User: The target is a DUF6998 domain-containing protein from Alphaproteobacteria.

Target sequence: MAIADELRRRGITRSHNSPTGDLAEYLFCRAYDWQQAPNSEKSFDATMPTGEKVQIKACRLAHGKTSRQLSAIRNLESGAFQWLGGILFSHDYQVLKAALIPLVFVLTHATRSKHTNSRTFHLRDAVWDDPTVRDVTDDIRAARADIDGDTV

Starting minibinder: MRRFRFSRRSRRRRRRLRRFFRLFRLAEAGGEGARRAEREPSKLFASFSPDEKPEAFRLIFEYMASQ

The predicted pose of the binder on its target:
């Protein structure tokens, strides 16, 4: 049994092996002045100034990894959020692509996991072709570059 | 001179960042030690304040760019 399962049961960690998800939340909230949700919140990760809720996910293409699969999305049909914020990272955490994806698109294209009663979604290039998807790559890249230049 | 301006909070912050970065590198290197360390970096990172997170990220970025 992996120790990661025990830590997730306790609510201690949000990711397995890296801060990929934490970086994605940081970048979105930095780029758009969103309010990051408290750690106790389980249905979404941030609130827009409009009051709309966002669940944020990321995929890092580490060496040898070809999968664009995002981590499990829970309770899609609950109405608890309106947007999926997605970031695709290179192995060294450069921003390759980023999107704000409406909930209806996610519901249409996500597949149900047999194991966890949750949905999975793949951050394939075709996602950016949909007219309802907002391409936010340049905004997220700017937030990422700010980390390199921030020496306060 | 600047080291005299930093309090015990600054020393604790630096120790936590060094621990985080050591564990992150172990997890990235793979092998037996990497599996035992894989959850500790996430736990430490989650405890960092918004002011601490950019410094932790810069360490990660510099390391990954050098690989």
């Amino acid at each position: 049994m992996a120790i990661a399962d025990e830590l997730r049961r306790r609510g201690i960690t949000r990711s397995h092996n890296s801060p990929t998800g934490d970086l994605a939340e940081y970048l979105f909230c930095r780029a758009y002045d969103w309010q990051q949700a408290p750690n106790s919140e389980k249905s979404f990760d941030a609130t827009m100034p409009t009051g709309e809720k966002v669940q944020i996910k990321a995929c890092r293409l580490a060496h040898g990894k070809t999968s664009r699969q995002l981590s499990a999305i829970r309770n899609l049909e609950s109405g608890a959020f309106q947007w999926l914020g997605g970031i695709l990272f290179s192995h060294d955490y450069q921003v390759l692509k980023a999107a704000l994806i409406p909930l209806v698109f996610v519901l249409t294209h996500a597949t149900r996991s047999k194991h966890t009663n949750s949905r999975t979604f793949h951050l394939r290039d075709a996602v950016w072709d949909d007219p309802t998807v907002r391409d936010v790559t340049d905004d997220i890249r700017a937030a990422r570059a700010d980390i390199d230049g921030d020496t306060v | 001179m600047r080291r005299f301006r930093f309090s015990r909070r600054s020393r604790r912050r630096r120790r936590r960042l060094r621990r985080f970065f050591r564990l992150f590198r172990l997890a990235e290197a793979g092998g037996e030690g990497a599996r035992r360390a894989e959850r500790e970096p996430s736990k430490l990172f989650a405890s960092f304040s918004p002011d601490e997170k950019p410094e932790a990220f810069r360490l990660i970025f510099e390391y990954m760019a050098s690989q």

All structures and binding outcomes here are computed predictions, not measurements.

The first candidate is p.Phe45Met + p.Phe57Ser + p.Arg58Gln. Binder Phe45 touches target Asp22, Phe57 lies against target Leu23, Tyr26 and Ile147, and Arg58 hydrogen-bonds to the target backbone at Ile147. Determine whether binding rises.

Reply: No, predicted binding falls sharply, and no reliable bound arrangement emerges. Removing a ring from a hydrophobic patch is a likely cause, though the changes are not separated. The starting design stays.

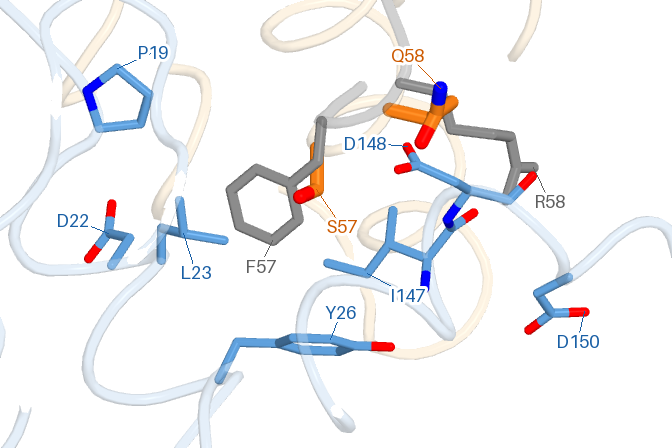
Changes p.Phe57Ser + p.Arg58Gln on the earlier pose, with old side chains gray, new ones orange, and target residues including Leu23, Tyr26 and Ile147 blue. Each close-up shows one of several predicted models, with close polar atoms joined by dashes; the text goes by what most predictions agree on, which may be fewer bonds.

User: Binder Glu38 and Pro41, in helix 2, make no lasting target contact. Does p.Glu38Ser + p.Pro41Ala improve binding, or is it a liability?

Reply: It greatly improves predicted binding, and both changes are kept. Ser38 hydrogen-bonds to the backbone of target Asn17, and Ala41 grazes target Pro19. Binder Arg39 and Ser42 now also meet Asn17, while Phe24 reaches target Tyr93. Losing proline may let the helix settle against this target loop, and serine may suit the close approach, but neither can be credited alone.

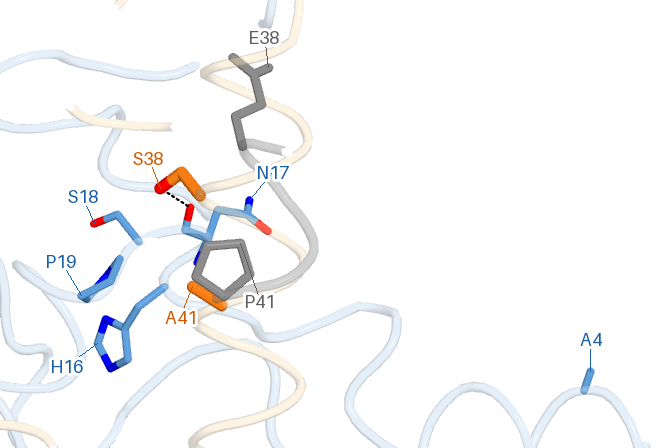
Changes p.Glu38Ser + p.Pro41Ala beside target Asn17, Ser18 and Pro19.

User: In helix 3, binder Phe61 contacts target Leu23, Tyr93, Arg144 and Ile147, and Ala65 brushes target Asp92. Would p.Phe61Glu + p.Ala65His bind less well than the best design so far?

Reply: Yes, far less well in the prediction, so it is dropped. It has no dependable placement, plausibly because glutamate puts a charge among largely nonpolar neighbors.

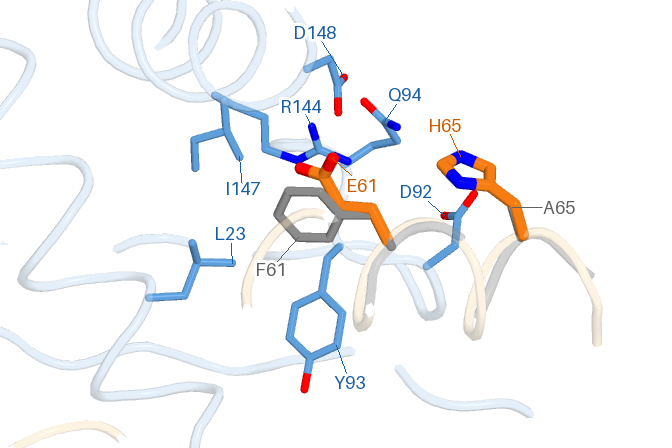
Changes p.Phe61Glu + p.Ala65His on the earlier pose, with target Leu23, Asp92, Tyr93 and Ile147.

User: Binder Glu40 and Lys43 have no stable target contacts, while Met64 rests on target Asp92 and Tyr93. Could you check whether p.Glu40Arg + p.Lys43Glu + p.Met64Ser gives the target a stronger partner?

Reply: Yes, a stronger predicted partner, which becomes the best design so far. Ser64 keeps those neighbors and adds a hydrogen bond to target Arg60. Glu43 skims target Ser15, and Arg40 stays unengaged. The new bond might help, as might the rearranged charges on helix 2.

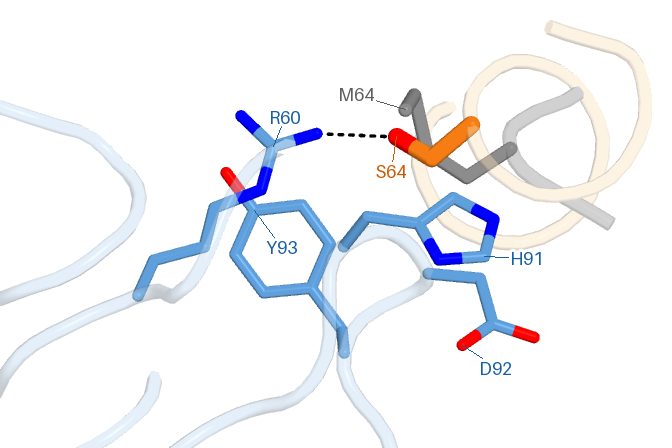
Change p.Met64Ser with target Arg60, Asp92 and Tyr93.

User: Binder Ala41 grazes target Pro19, Phe45 meets target Asp22, and Arg58 touches target Ile147 and Thr151. Compare p.Ala41Val + p.Phe45Thr + p.Arg58Tyr with the best design so far: which binds more tightly?

Reply: The best design so far does, by prediction, and it stays. Val41 sits against target Pro19 and Thr45 retains target Asp22, but Tyr58 lies on target Asp148 and Thr151 without arginine's bond to Ile147. Binder Phe24 also loses target Tyr93, and Ser42 loses a hydrogen bond to the backbone of target Ser18. These losses may outweigh new contacts from binder Lys53 and Pro54 to target Tyr26.

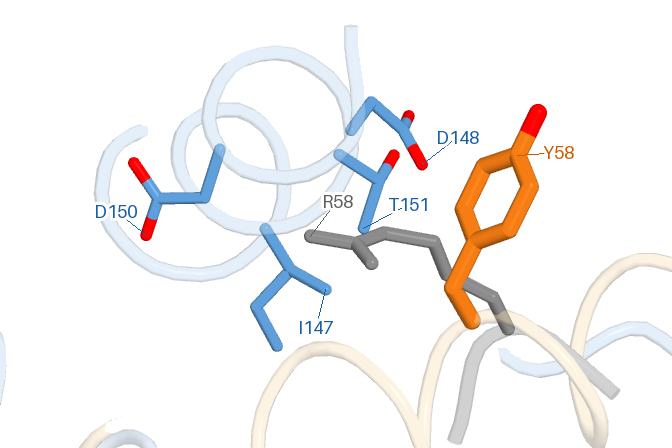
Change p.Arg58Tyr with target Ile147, Asp148 and Thr151.

User: Next is p.Phe24Tyr + p.Glu28Gln + p.Arg58Tyr + p.Ile60Val. Binder Phe24 touches target Pro19 and Tyr93, Glu28 forms a salt bridge with target Arg60, Arg58 bonds to target Ile147, and Ile60 meets target Tyr93. Explain whether it gains or loses affinity.

Reply: It loses a great deal of predicted affinity and is set aside. No trustworthy complex forms. Glutamine cannot keep the salt bridge, which may matter, but any of the changes could contribute.

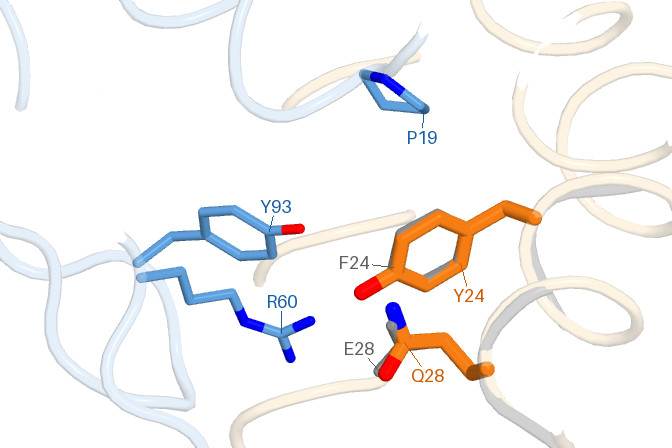
Changes p.Phe24Tyr + p.Glu28Gln on the earlier pose, with target Pro19, Arg60 and Tyr93.

User: Binder Phe45 contacts target Asp22 and Ile60 contacts target Tyr93, while Phe6 and Glu62 lack lasting target contacts. Determine whether binding rises after p.Phe6Leu + p.Phe45Val + p.Ile60Met + p.Glu62Ala.

Reply: Yes, computed binding rises, and all four changes carry forward. Met60 spans target Pro19 and Tyr93, Val45 keeps target Asp22, and binder Lys53 and Pro54 gain target Tyr26. Leu6 and Ala62 remain off the interface. Methionine's longer, flexible chain may fill the space better, although its effect is not isolated.

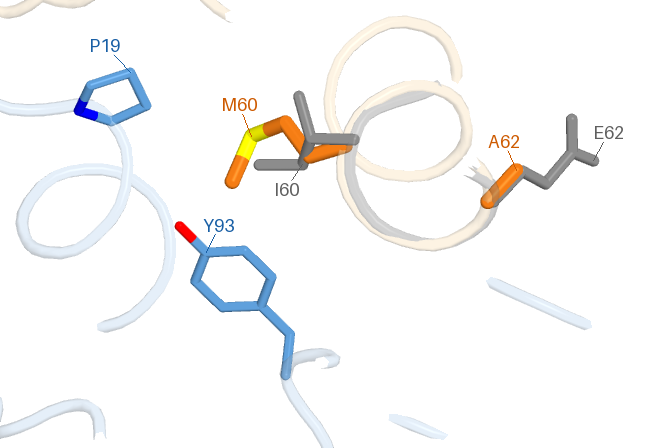
Changes p.Ile60Met + p.Glu62Ala near target Pro19 and Tyr93, with the old binder laid onto the new pose.

User: Binder Phe20 leans on target Pro19, Arg35 has no stable target contact, and Ser64 bonds to target Arg60 beside Asp92 and Tyr93. Does p.Phe20Leu + p.Arg35Tyr + p.Ser64His improve binding, or is it a liability?

Reply: It's a large predicted liability and is not kept. Leu20 lets go of target Pro19, and Tyr35 only brushes target Asn17. His64 keeps serine's neighbors and bonds through its backbone to target His91, but loses the Arg60 bond. Although binder Met60 gains target Leu23, Ser38 and Arg39 lose their hydrogen bonds to target Asn17, and Val45 leaves target Asp22. A loosened helix 2 may explain the decline.

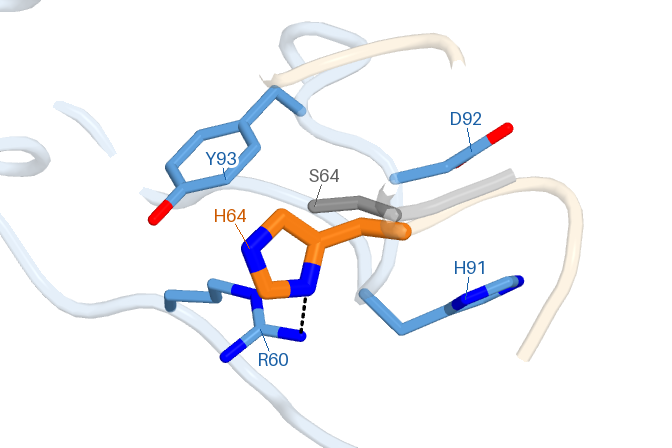
Change p.Ser64His with target Arg60, His91, Asp92 and Tyr93.

User: Binder Pro50, in a loop, just reaches target Tyr26, and Phe57 covers target Asp22, Leu23, Tyr26 and Ile147. Could you check whether p.Pro50Ile + p.Phe57Trp makes a stronger partner?

Reply: No, a roughly equivalent one as modelled, so neither change is adopted. Trp57 covers the same residues, and Ile50 settles on target Tyr26 while binder Pro54 leaves it. The patch seems to accept a larger ring with no evident benefit.

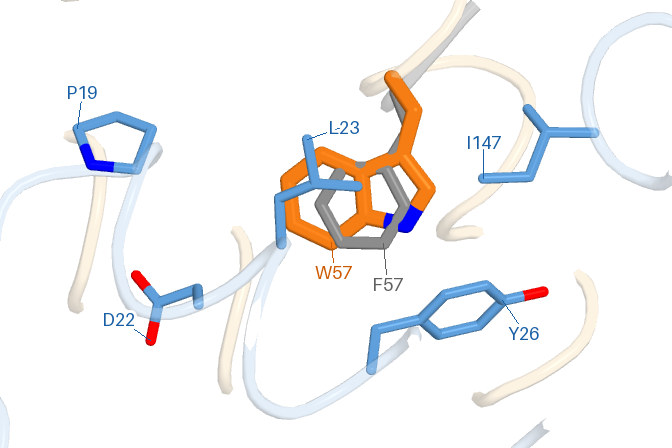
Change p.Phe57Trp with target Asp22, Leu23, Tyr26 and Ile147.

User: Binder Met60 spans target Pro19 and Tyr93, Phe61 sits among target Leu23, Tyr93, Arg144 and Ile147, and Gln67 skims target His63. Would p.Met60Val + p.Phe61Glu + p.Gln67Tyr bind less well?

Reply: Yes, it is expected to bind far less well and is discarded. Its placement is unresolved. Both candidates with Glu61 fare badly, suggesting a need for a hydrophobic side chain there, though each carries other changes.

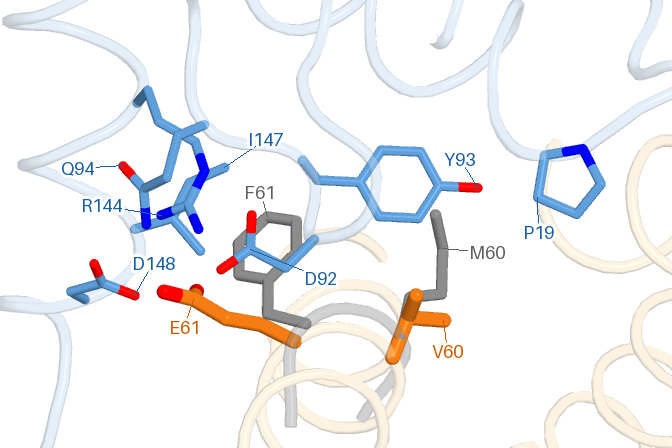
Changes p.Met60Val + p.Phe61Glu on the earlier pose, with target Pro19, Tyr93, Arg144 and Ile147.

User: Binder Phe20 touches target Pro19, Ser42 hydrogen-bonds to target Asp22, Phe57 covers the patch around target Leu23, and Arg58 bonds to target Ile147. Which binds more tightly, p.Phe20Thr + p.Ser42Asn + p.Phe57His + p.Arg58Met or the best design so far?

Reply: The best design so far, by a wide predicted margin, so it stays. The candidate finds no convincing position on the target. Replacing two phenylalanines with smaller, more polar residues probably weakens hydrophobic packing, and hydrogen bonds may be lost too.

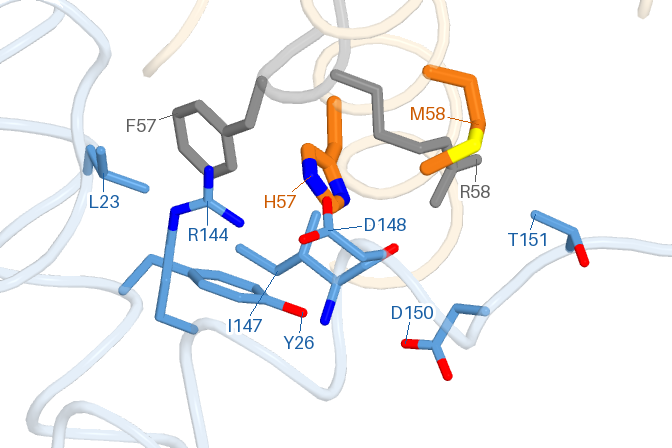
Changes p.Phe57His + p.Arg58Met on the earlier pose, with target Leu23, Tyr26 and Ile147.

User: Binder Arg35 is off the interface, while Phe57 and Phe61 share target Leu23 and Ile147. Explain whether p.Arg35Val + p.Phe57Asp + p.Phe61Asn gains or loses affinity.

Reply: It loses heavily in computed affinity and is dropped. There is no reliable complex to inspect, but aspartate and asparagine are likely too small and polar to cover that hydrophobic surface.

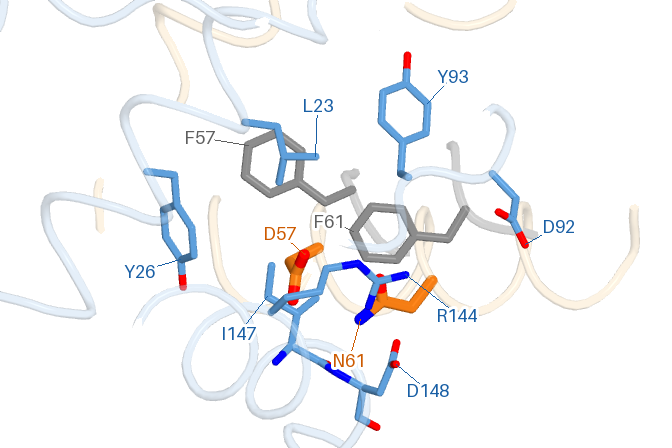
Changes p.Phe57Asp + p.Phe61Asn on the earlier pose, with target Leu23, Tyr26, Tyr93 and Ile147.

User: Binder Arg40 makes no lasting target contact, and Ser64 bonds to target Arg60. Determine whether binding rises after p.Arg40Glu + p.Ser64Met, which restores two starting residues.

Reply: No, predicted binding stays about flat, so Arg40 and Ser64 remain. Glu40 is unengaged, and Met64 touches target Asp92 and Tyr93 without the hydrogen bond. That bond therefore looks dispensable here, even though it first appeared alongside a gain.

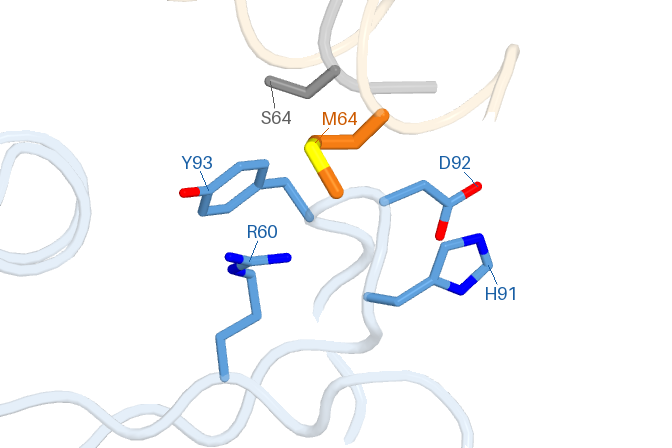
Change p.Ser64Met with target Arg60, Asp92 and Tyr93.

User: Binder Arg39 lies against target Asn17, their backbones hydrogen-bonded, and Met60 bridges target Pro19 and Tyr93. Does p.Arg39Asn + p.Met60Leu improve binding, or is it a liability?

Reply: It's a severe liability in the prediction, with no settled binding position, and is not adopted. The earlier contacts do not readily explain this, since leucine is still hydrophobic and a backbone bond needs no particular side chain.

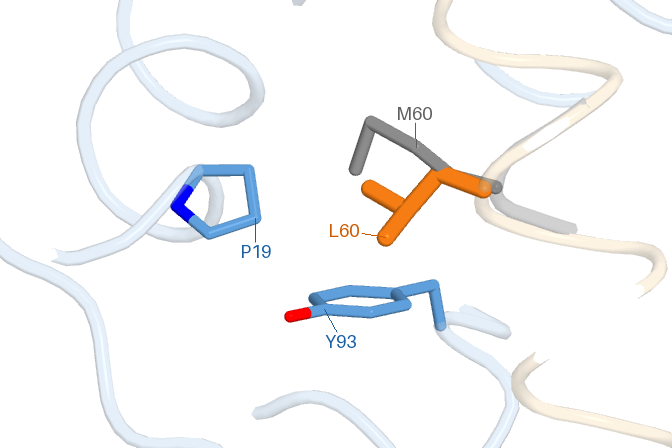
Change p.Met60Leu with target Pro19 and Tyr93.

User: Binder Glu28 pairs with target Arg60, Phe57 covers target Asp22, Leu23, Tyr26 and Ile147, and Glu32 and Arg35 lack stable target contacts. Would p.Glu28Asp + p.Glu32Met + p.Arg35Ala + p.Phe57Trp bind less well?

Reply: No, about as well by prediction, and the best design so far stands. Asp28 keeps the salt bridge, Trp57 keeps the ring's contacts, and Met32 and Ala35 stay unengaged. Binder Pro54 and Arg58 lose packing against target Tyr26 and Ile147, respectively. Conserving the charge and the aromatic ring probably limits the cost.

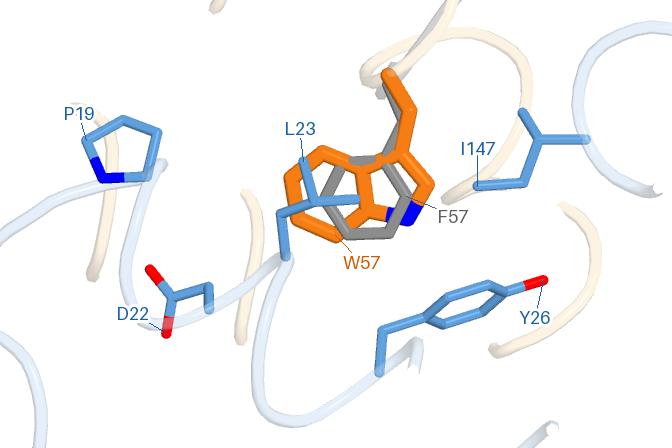
Change p.Phe57Trp with target Asp22, Leu23, Tyr26 and Ile147.

User: Binder Ser42 nestles against target Asn17 and Ser18 and bonds to Asp22, while Ser64 meets target Arg60, Asp92 and Tyr93. Could you check whether p.Ser42Tyr + p.Ser64Asp makes a stronger partner?

Reply: No, a much weaker predicted partner, with no credible placement, so it is set aside. Tyrosine may be too bulky beside the target loop, and aspartate may be repelled by target Asp92.

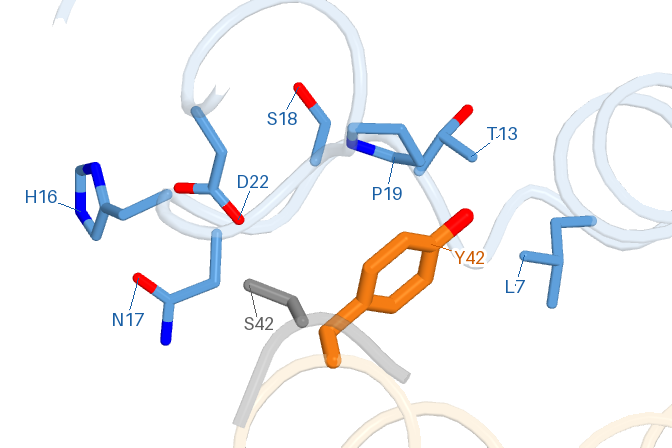
Change p.Ser42Tyr with target Asn17, Ser18 and Asp22.

User: Which design is best overall, and what does this target want from a binder?

Reply: The best is p.Phe6Leu + p.Glu38Ser + p.Glu40Arg + p.Pro41Ala + p.Lys43Glu + p.Phe45Val + p.Ile60Met + p.Glu62Ala + p.Met64Ser. It is predicted to bind far better than the start, with a confidently modelled interface.

Final sequence: MRRFRLSRRSRRRRRRLRRFFRLFRLAEAGGEGARRASRRASELVASFSPDEKPEAFRLMFAYSASQ

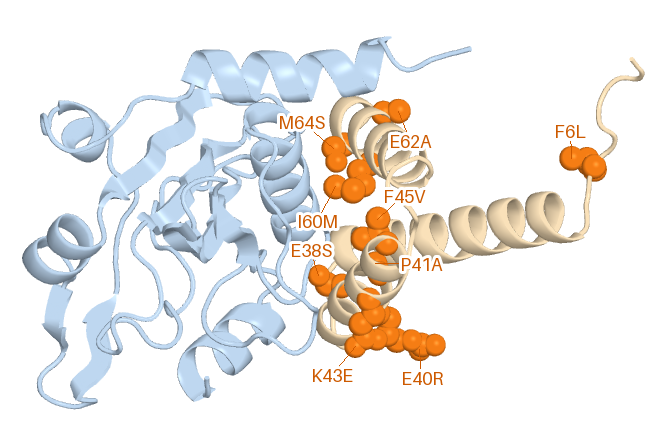
The whole final complex, with the target pale blue, the binder pale orange, and side chains that differ from the start as orange spheres.

Every candidate combines changes, so preferences at single positions are inferences. On binder helix 3, the predictions favor phenylalanine or tryptophan at 57 and phenylalanine at 61 over target Leu23 and Ile147. They also favor Arg58 bonding to the target backbone and Met60 across target Pro19 and Tyr93. Position 64 accepts serine or methionine.

On helix 2, they favor small residues at 38, 41 and 42, together with Arg39, close against the target stretch from Asn17 to Asp22, and valine suffices at 45. On helix 1, they favor Phe20 and Phe24 around target Pro19 and an acidic residue at 28 facing target Arg60.

The predictions argue against polar or charged replacements at binder positions 57 and 61, tyrosine at 42 or 58, and histidine or aspartate at 64. Even valine and leucine at 60 appear only in candidates with much weaker predicted binding.